Minibinder variants against an Activator of Hsp90 ATPase 1 family protein

The target is an Activator of Hsp90 ATPase 1 family protein from Haliscomenobacter.

Target sequence: MAHPTQVIAEAGKQELFVIREFDAPPELVFQAFSDPAILVQFFAPNQAIMTFDYADYRTGGAYRYTHTDLQDRILCTFKGIIHELTAPERIILTAELEGLPEPGHVILEAMLFEPLPGNRSKLIIHDVCLSVEDRDAMIRSGMEGGLAKIFNQLDDLLRKGF

Starting binder sequence: DEFYDIVAEKMEEFEDVAEEIVEEVDDHVSLFTLVIELIWAFYEIGEEIVEVAGDNGGDDDVVDEAADELYDEFERMAEEIIEQFERRREEQQQ

Predicted complex (target, then binder):
């Protein structure tokens, strides 16, 4: 049975939290979010393809990935810097959307991987936007539903092994 | 036939959502967030089209044509959002 994806956002703040439990230890969930070869298998919906143009997943490293449709047409490209990668506990990175006519489209994101009893874990994603308006619009955007599908895809990988 | 009618309905749903996003340009939401909203809407509708094809015996060629139409509309609406955003900024600077 799939665990719920919870979005927590206090009114008037520029931050939000996404919380999701997994039936796997934090080491495996951390590995899935820190290994580009695993990320490309779940971090896009089934009708899209995720590829990295470059990926240096270490503290101080940079990444750039693109989601395309099944005909290789670009939907979005994100790039950023990994400011912390501390296995199996935490990842801190920036995510910038490319292709817009103005610069500065960036979010600060931290992922915390906590152990739970019974060889399980809890993922807490902390996103910080540049304005309250942007944070509120992200919540309205269908993000919760989309992330839930992505996390269900990760459940499948964790059960089968990668 | 029934599959084509359902796809047309899904295309209309996408257009309606995208028009609502264009209206948010006047609400001072950033271009980043407007485009993210469009991307999530594109993913949702695209998944629904694939599900309908599976339920109604749609073949790969028909699904590919619907996906092409959806991408064309996504690209058109993204350009519209950017254009309206730039117009808003120009008006505020005067």

Every structure and binding outcome described here was predicted by computation rather than measured.

The first mutant, D64E+D72Y, changed the binder's third helix, where D64 had no steady target contact and D72 only grazed target R73. Predicted binding was essentially unchanged, and the starting design remained the running best. E64 hydrogen-bonded to target Q71, Y72 found no lasting partner, and binder Y71 lost its packing against target I74.

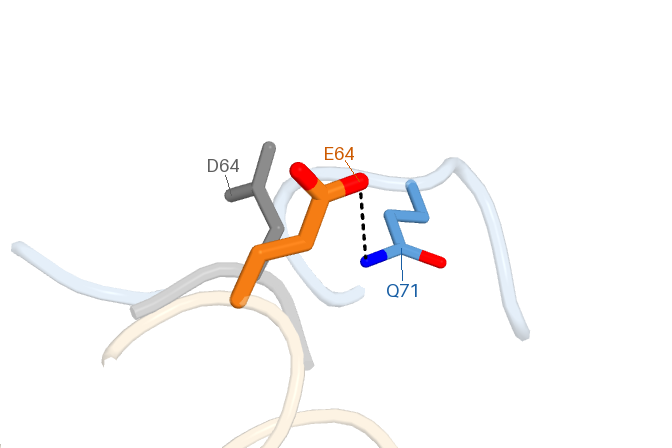
D64E is shown with target Q71, the old side chain in gray, the new one in orange and the target in blue. Only one of the repeated predictions is pictured each time, with dashes for its possible hydrogen bonds; the discussion ignores those that don't recur across predictions.

In L31A+D68P, the binder gave up a second-helix leucine resting on target L100 and P101, and a third-helix aspartate that hydrogen-bonded to target Q71 and formed a salt bridge with R73. The modelled interaction got weaker. A31 reached only P101, and P68 made neither polar contact. Proline may also have strained the helix.

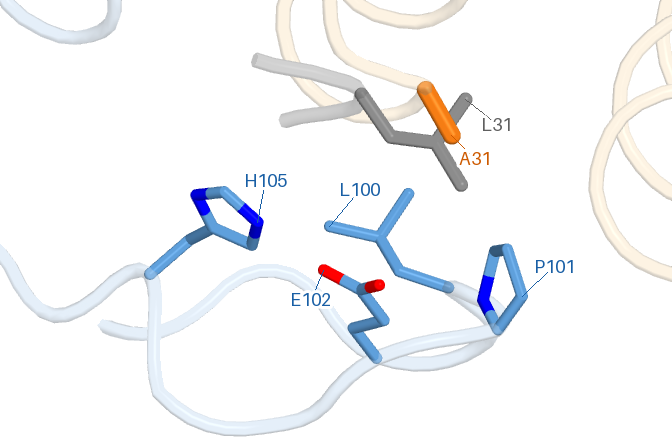
L31A is shown with target L100, P101, E102 and H105.

D68N+D72H replaced the same aspartate along with D72, at the fringe of target R73. Predicted binding was reduced. N68 hydrogen-bonded to R73 but lost Q71, while H72 stayed marginal. A neutral amide cannot form a salt bridge, which may explain the decline.

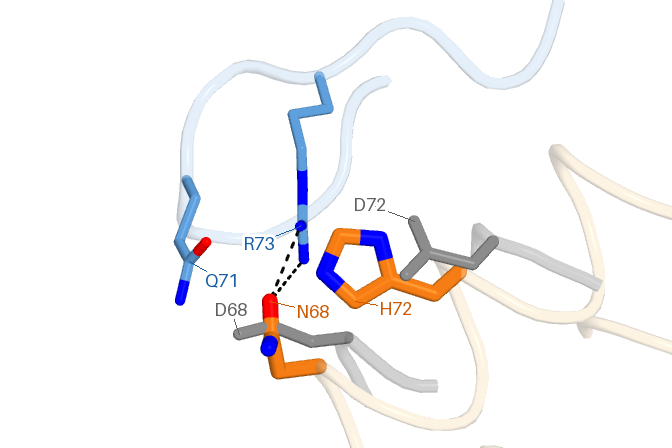
D68N and D72H are shown with target Q71 and R73.

Y43F+D68T paired another swap at D68 with one in the second helix, where Y43 lay against target P45 and L75 and hydrogen-bonded to H67 and, through backbone, Q47. Predicted binding was much weaker. F43 kept the packing but had no hydroxyl for H67, and T68 kept the Q71 bond without the salt bridge. Either polar loss could have contributed.

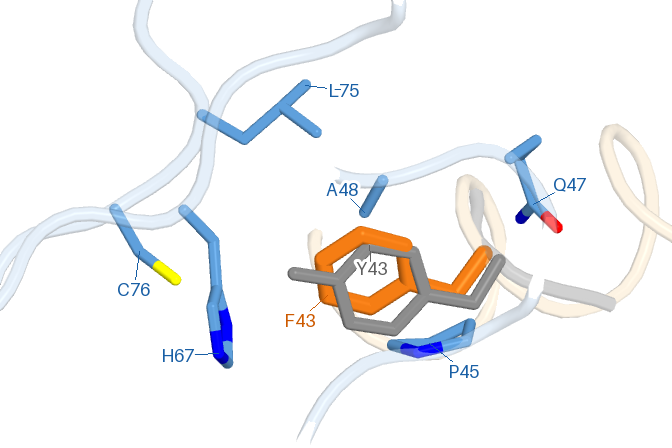
Y43F is shown with target P45, Q47, A48, H67, L75 and C76.

L31Q+I36V altered the binder leucine on target L100 and P101 and an isoleucine nestled against target F78, L97 and M138. The pair was expected to reduce affinity sharply. Q31 kept its neighbors but brought a polar group to a nonpolar patch, and the shorter V36 touched only target S141. Poorer hydrophobic packing was the likely cause.

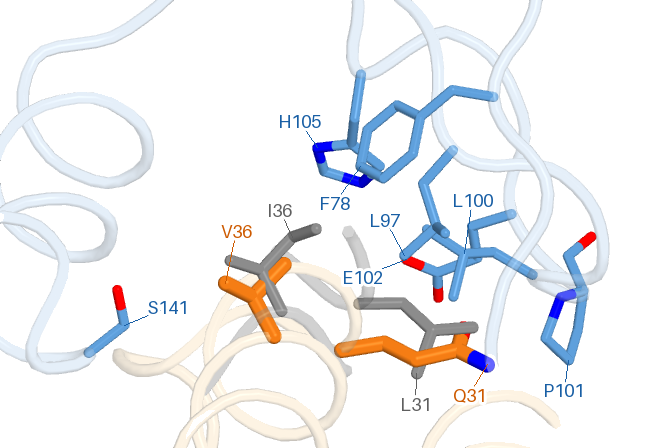
L31Q and I36V are shown with target F78, L97, L100, P101 and S141.

D68K+F85A reversed the charge facing target Q71 and R73 and removed a third-helix ring that just brushed target E102. Predicted binding was weaker. K68 put a positive charge beside R73, and A85 had no steady contact. Repulsion was plausible, and the decline matched the other mutants lacking D68.

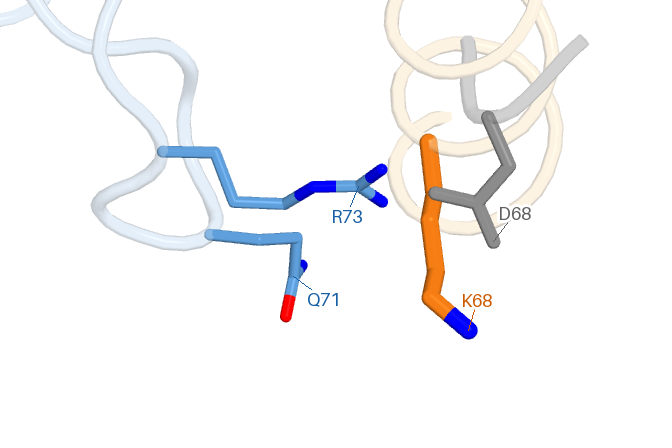
D68K is shown with target Q71 and R73.

F32L+Y43T replaced aromatics at both ends of the second helix: F32 on target L97, H105 and I107, and Y43 by target P45, H67 and L75. The modelled interaction got far weaker. The binder could not be placed with confidence, so its new contacts were uncertain. Shrinking both side chains may have left too little to seat the helix.

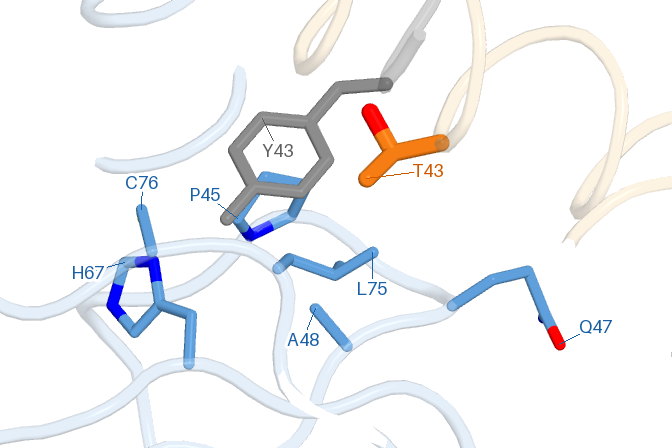
Y43T is shown with target P45, Q47, A48, H67, L75 and C76.

E37M+F42Y also changed the second helix, where E37 leaned on target S141 and F42 on target L75. Predicted binding was improved, and this mutant became the running best. M37 and Y42 kept the same partners, so the contacts did not explain the gain. Methionine may be easier to bury than a charged glutamate, but neither swap was tested alone.

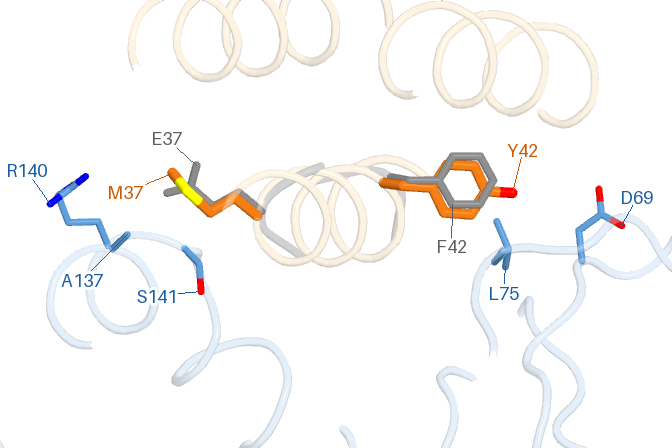
E37M and F42Y are shown with target D69, L75, A137, R140 and S141.

On that background came T33F+I82A. Binder T33 hydrogen-bonded to target D134 and touched A137, while I82, in the third helix, rested on target P101. Predicted binding was greatly reduced. F33 spread over target I107, D134, A137 and M138, but binder S30 lost a hydrogen bond to D134, and A82 no longer reached P101. The ring may have crowded the site, though the lost isoleucine could also have mattered.

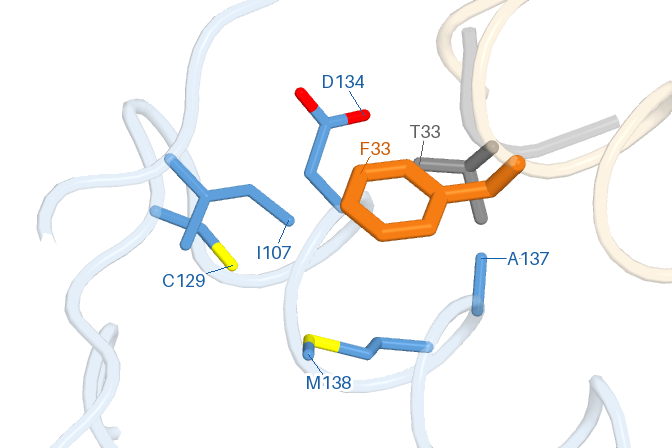
T33F is shown with target I107, C129, D134, A137 and M138.

S30D+E47Q changed the loop serine that hydrogen-bonded to target D134 and a second-helix glutamate salt-bridged to target K149. The modelled interaction got much weaker. D30 placed a negative charge next to D134, and Q47 of the binder left K149 for target N46. Repulsion at one end of the helix probably compounded lost attraction at the other.

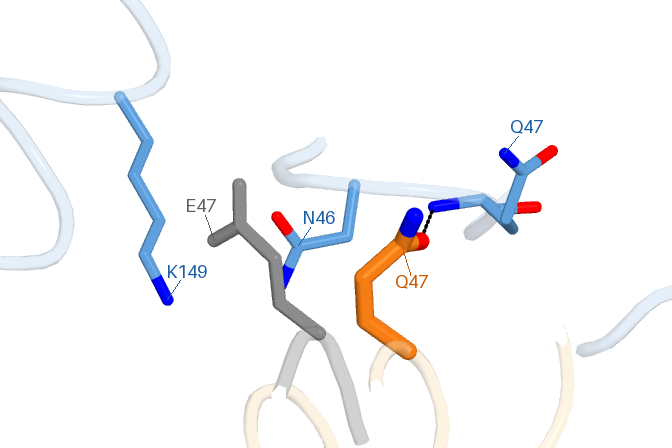
E47Q is shown with target N46, Q47 and K149.

Y43S+R89L replaced the tyrosine by target P45, H67 and L75 and a third-helix arginine salt-bridged to target E102. Predicted binding was weaker. S43 touched only P45, and L89 had no stable partner. Serine was presumably too short to offer its hydroxyl to H67, although the missing salt bridge shared the suspicion.

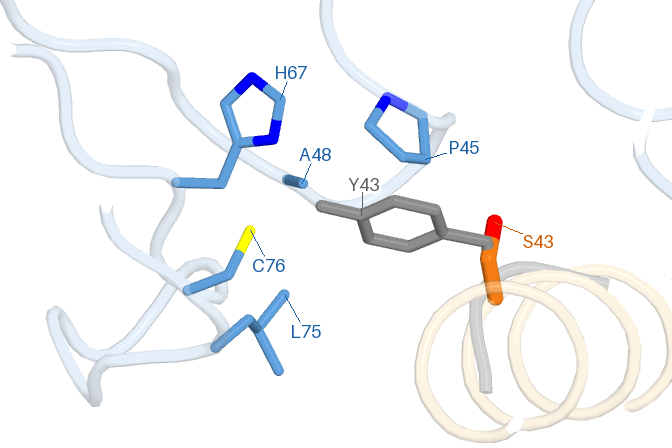
Y43S is shown with target P45, A48, H67, L75 and C76.

W40L+Y43L changed that tyrosine and the mid-helix tryptophan covering target S141, G142, M143, G146 and L147. These swaps were expected to reduce affinity substantially. L40 retained only G142, and L43 sat against target Q47, A48 and L75 without bonding to H67. Glycines leave room for a broad ring, which leucine probably could not fill.

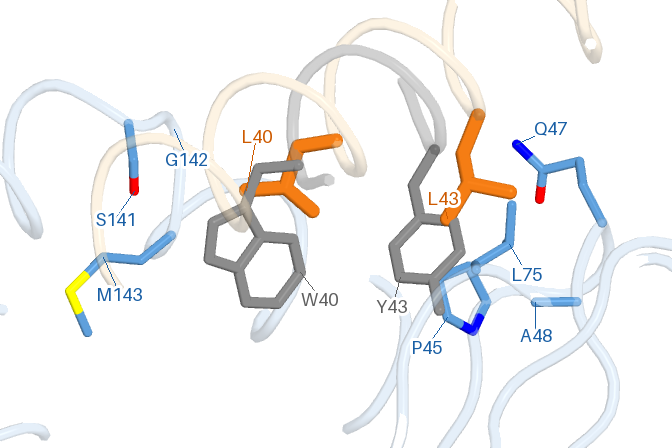
Y43L and W40L are shown with target P45, Q47, A48, L75, S141, G142 and M143.

In G46L+E47S, the second helix lost a glycine with a backbone hydrogen bond to target Q47 and the glutamate paired with target K149. Predicted binding was about the same, and the running best stayed in place. L46 lay against target Q47, and S47 hardly reached K149. Binder E44 took over the salt bridge, which may have compensated.

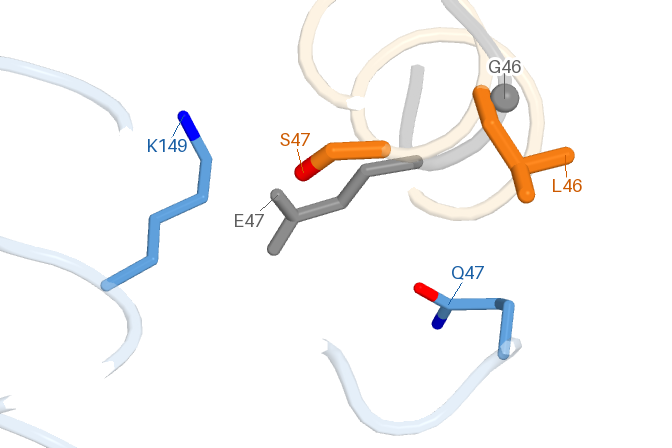
E47S and G46L are shown with target Q47 and K149.

T33V+A67F replaced the threonine by target D134 and A137 and a third-helix alanine that skimmed target R73. The modelled interaction got stronger, making this the running best. V33 traded its hydrogen bond for packing on target D134, A137 and M138, F67 reached target Q47, and binder M37 added contact with A137. Valine, unlike phenylalanine, is about threonine's size and may have added nonpolar surface without crowding, though F67 could equally account for the gain.

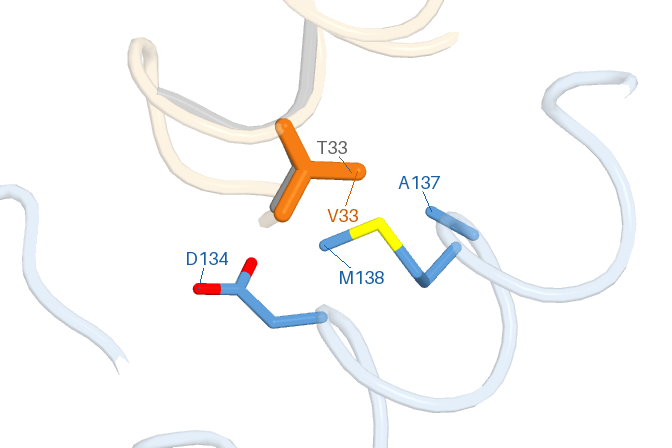
T33V is shown with target D134, A137 and M138.

E24D+S30K followed, changing a first-helix glutamate salt-bridged to target R140 and the serine bonded to target D134. Predicted binding was far weaker. The shorter D24 scarcely reached R140, and K30 made no steady contact despite a charge opposite to that of D134. As with S30D, the loop may have needed serine's small, precisely placed hydroxyl.

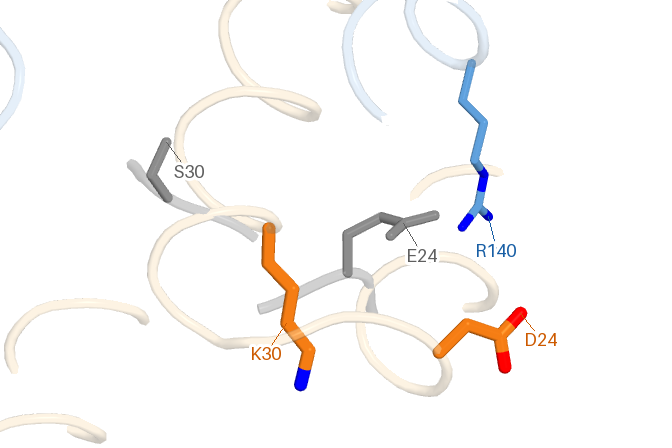
E24D and S30K are shown with target R140, with the old binder laid onto the new pose.

F32M+V35A changed second-helix residues that rested on target L97, H105, V106 and I107 (F32) and on target L97 and L100 (V35). Predicted binding was effectively unchanged, and the swaps were not kept. M32 preserved the ring's partners and added target E96 and L100, while A35 nearly lost contact. The flexible methionine may have made up for the smaller alanine.

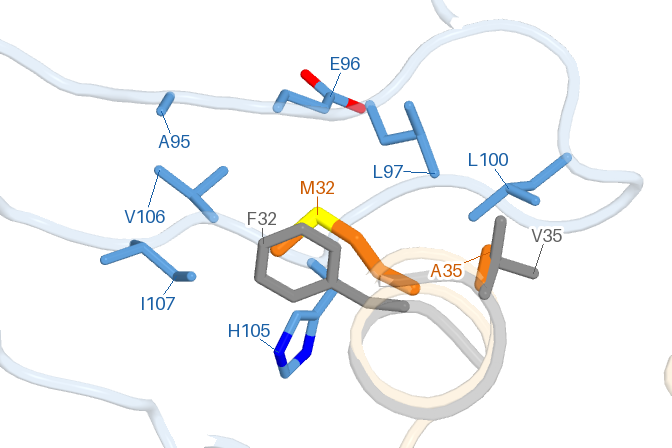
F32M and V35A are shown with target A95, E96, L97, L100, H105, V106 and I107.

The best design overall carried T33V+E37M+F42Y+A67F. Its predicted binding was much stronger than that of the start, and its interface was modelled with confidence.

Final binder sequence: DEFYDIVAEKMEEFEDVAEEIVEEVDDHVSLFVLVIMLIWAYYEIGEEIVEVAGDNGGDDDVVDEAFDELYDEFERMAEEIIEQFERRREEQQQ

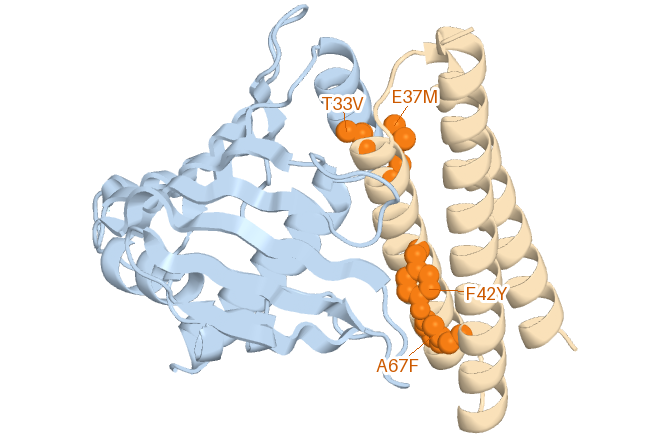
The final complex is shown with the target in pale blue, the binder in pale orange and the side chains that differ from the start as orange spheres.

Because all swaps came in pairs, individual preferences remained inferences. The predictions favored a largely hydrophobic face on the binder's second helix: L31 on target L100 and P101, phenylalanine or methionine at 32 on target L97 and I107, and I36 on target F78. They also favored W40 over target G142 and G146, and Y43 for both its ring and its bond to target H67. Compact V33 and nonpolar M37 suited the target helix around A137, with Y42 on target L75 and F67 on target Q47.

Around that core, the predictions favored binder S30 facing target D134, D68 facing target R73, and a glutamate within reach of target K149. The binder's E24, I82 and R89 also looked worth keeping, against target R140, P101 and E102 respectively, while positions 64 and 72 appeared more tolerant. The changes to avoid were smaller side chains at binder positions 36, 40 and 43, a small or polar residue at 31, a bulky ring at 33, either charge at 30, and loss of the acid at 68.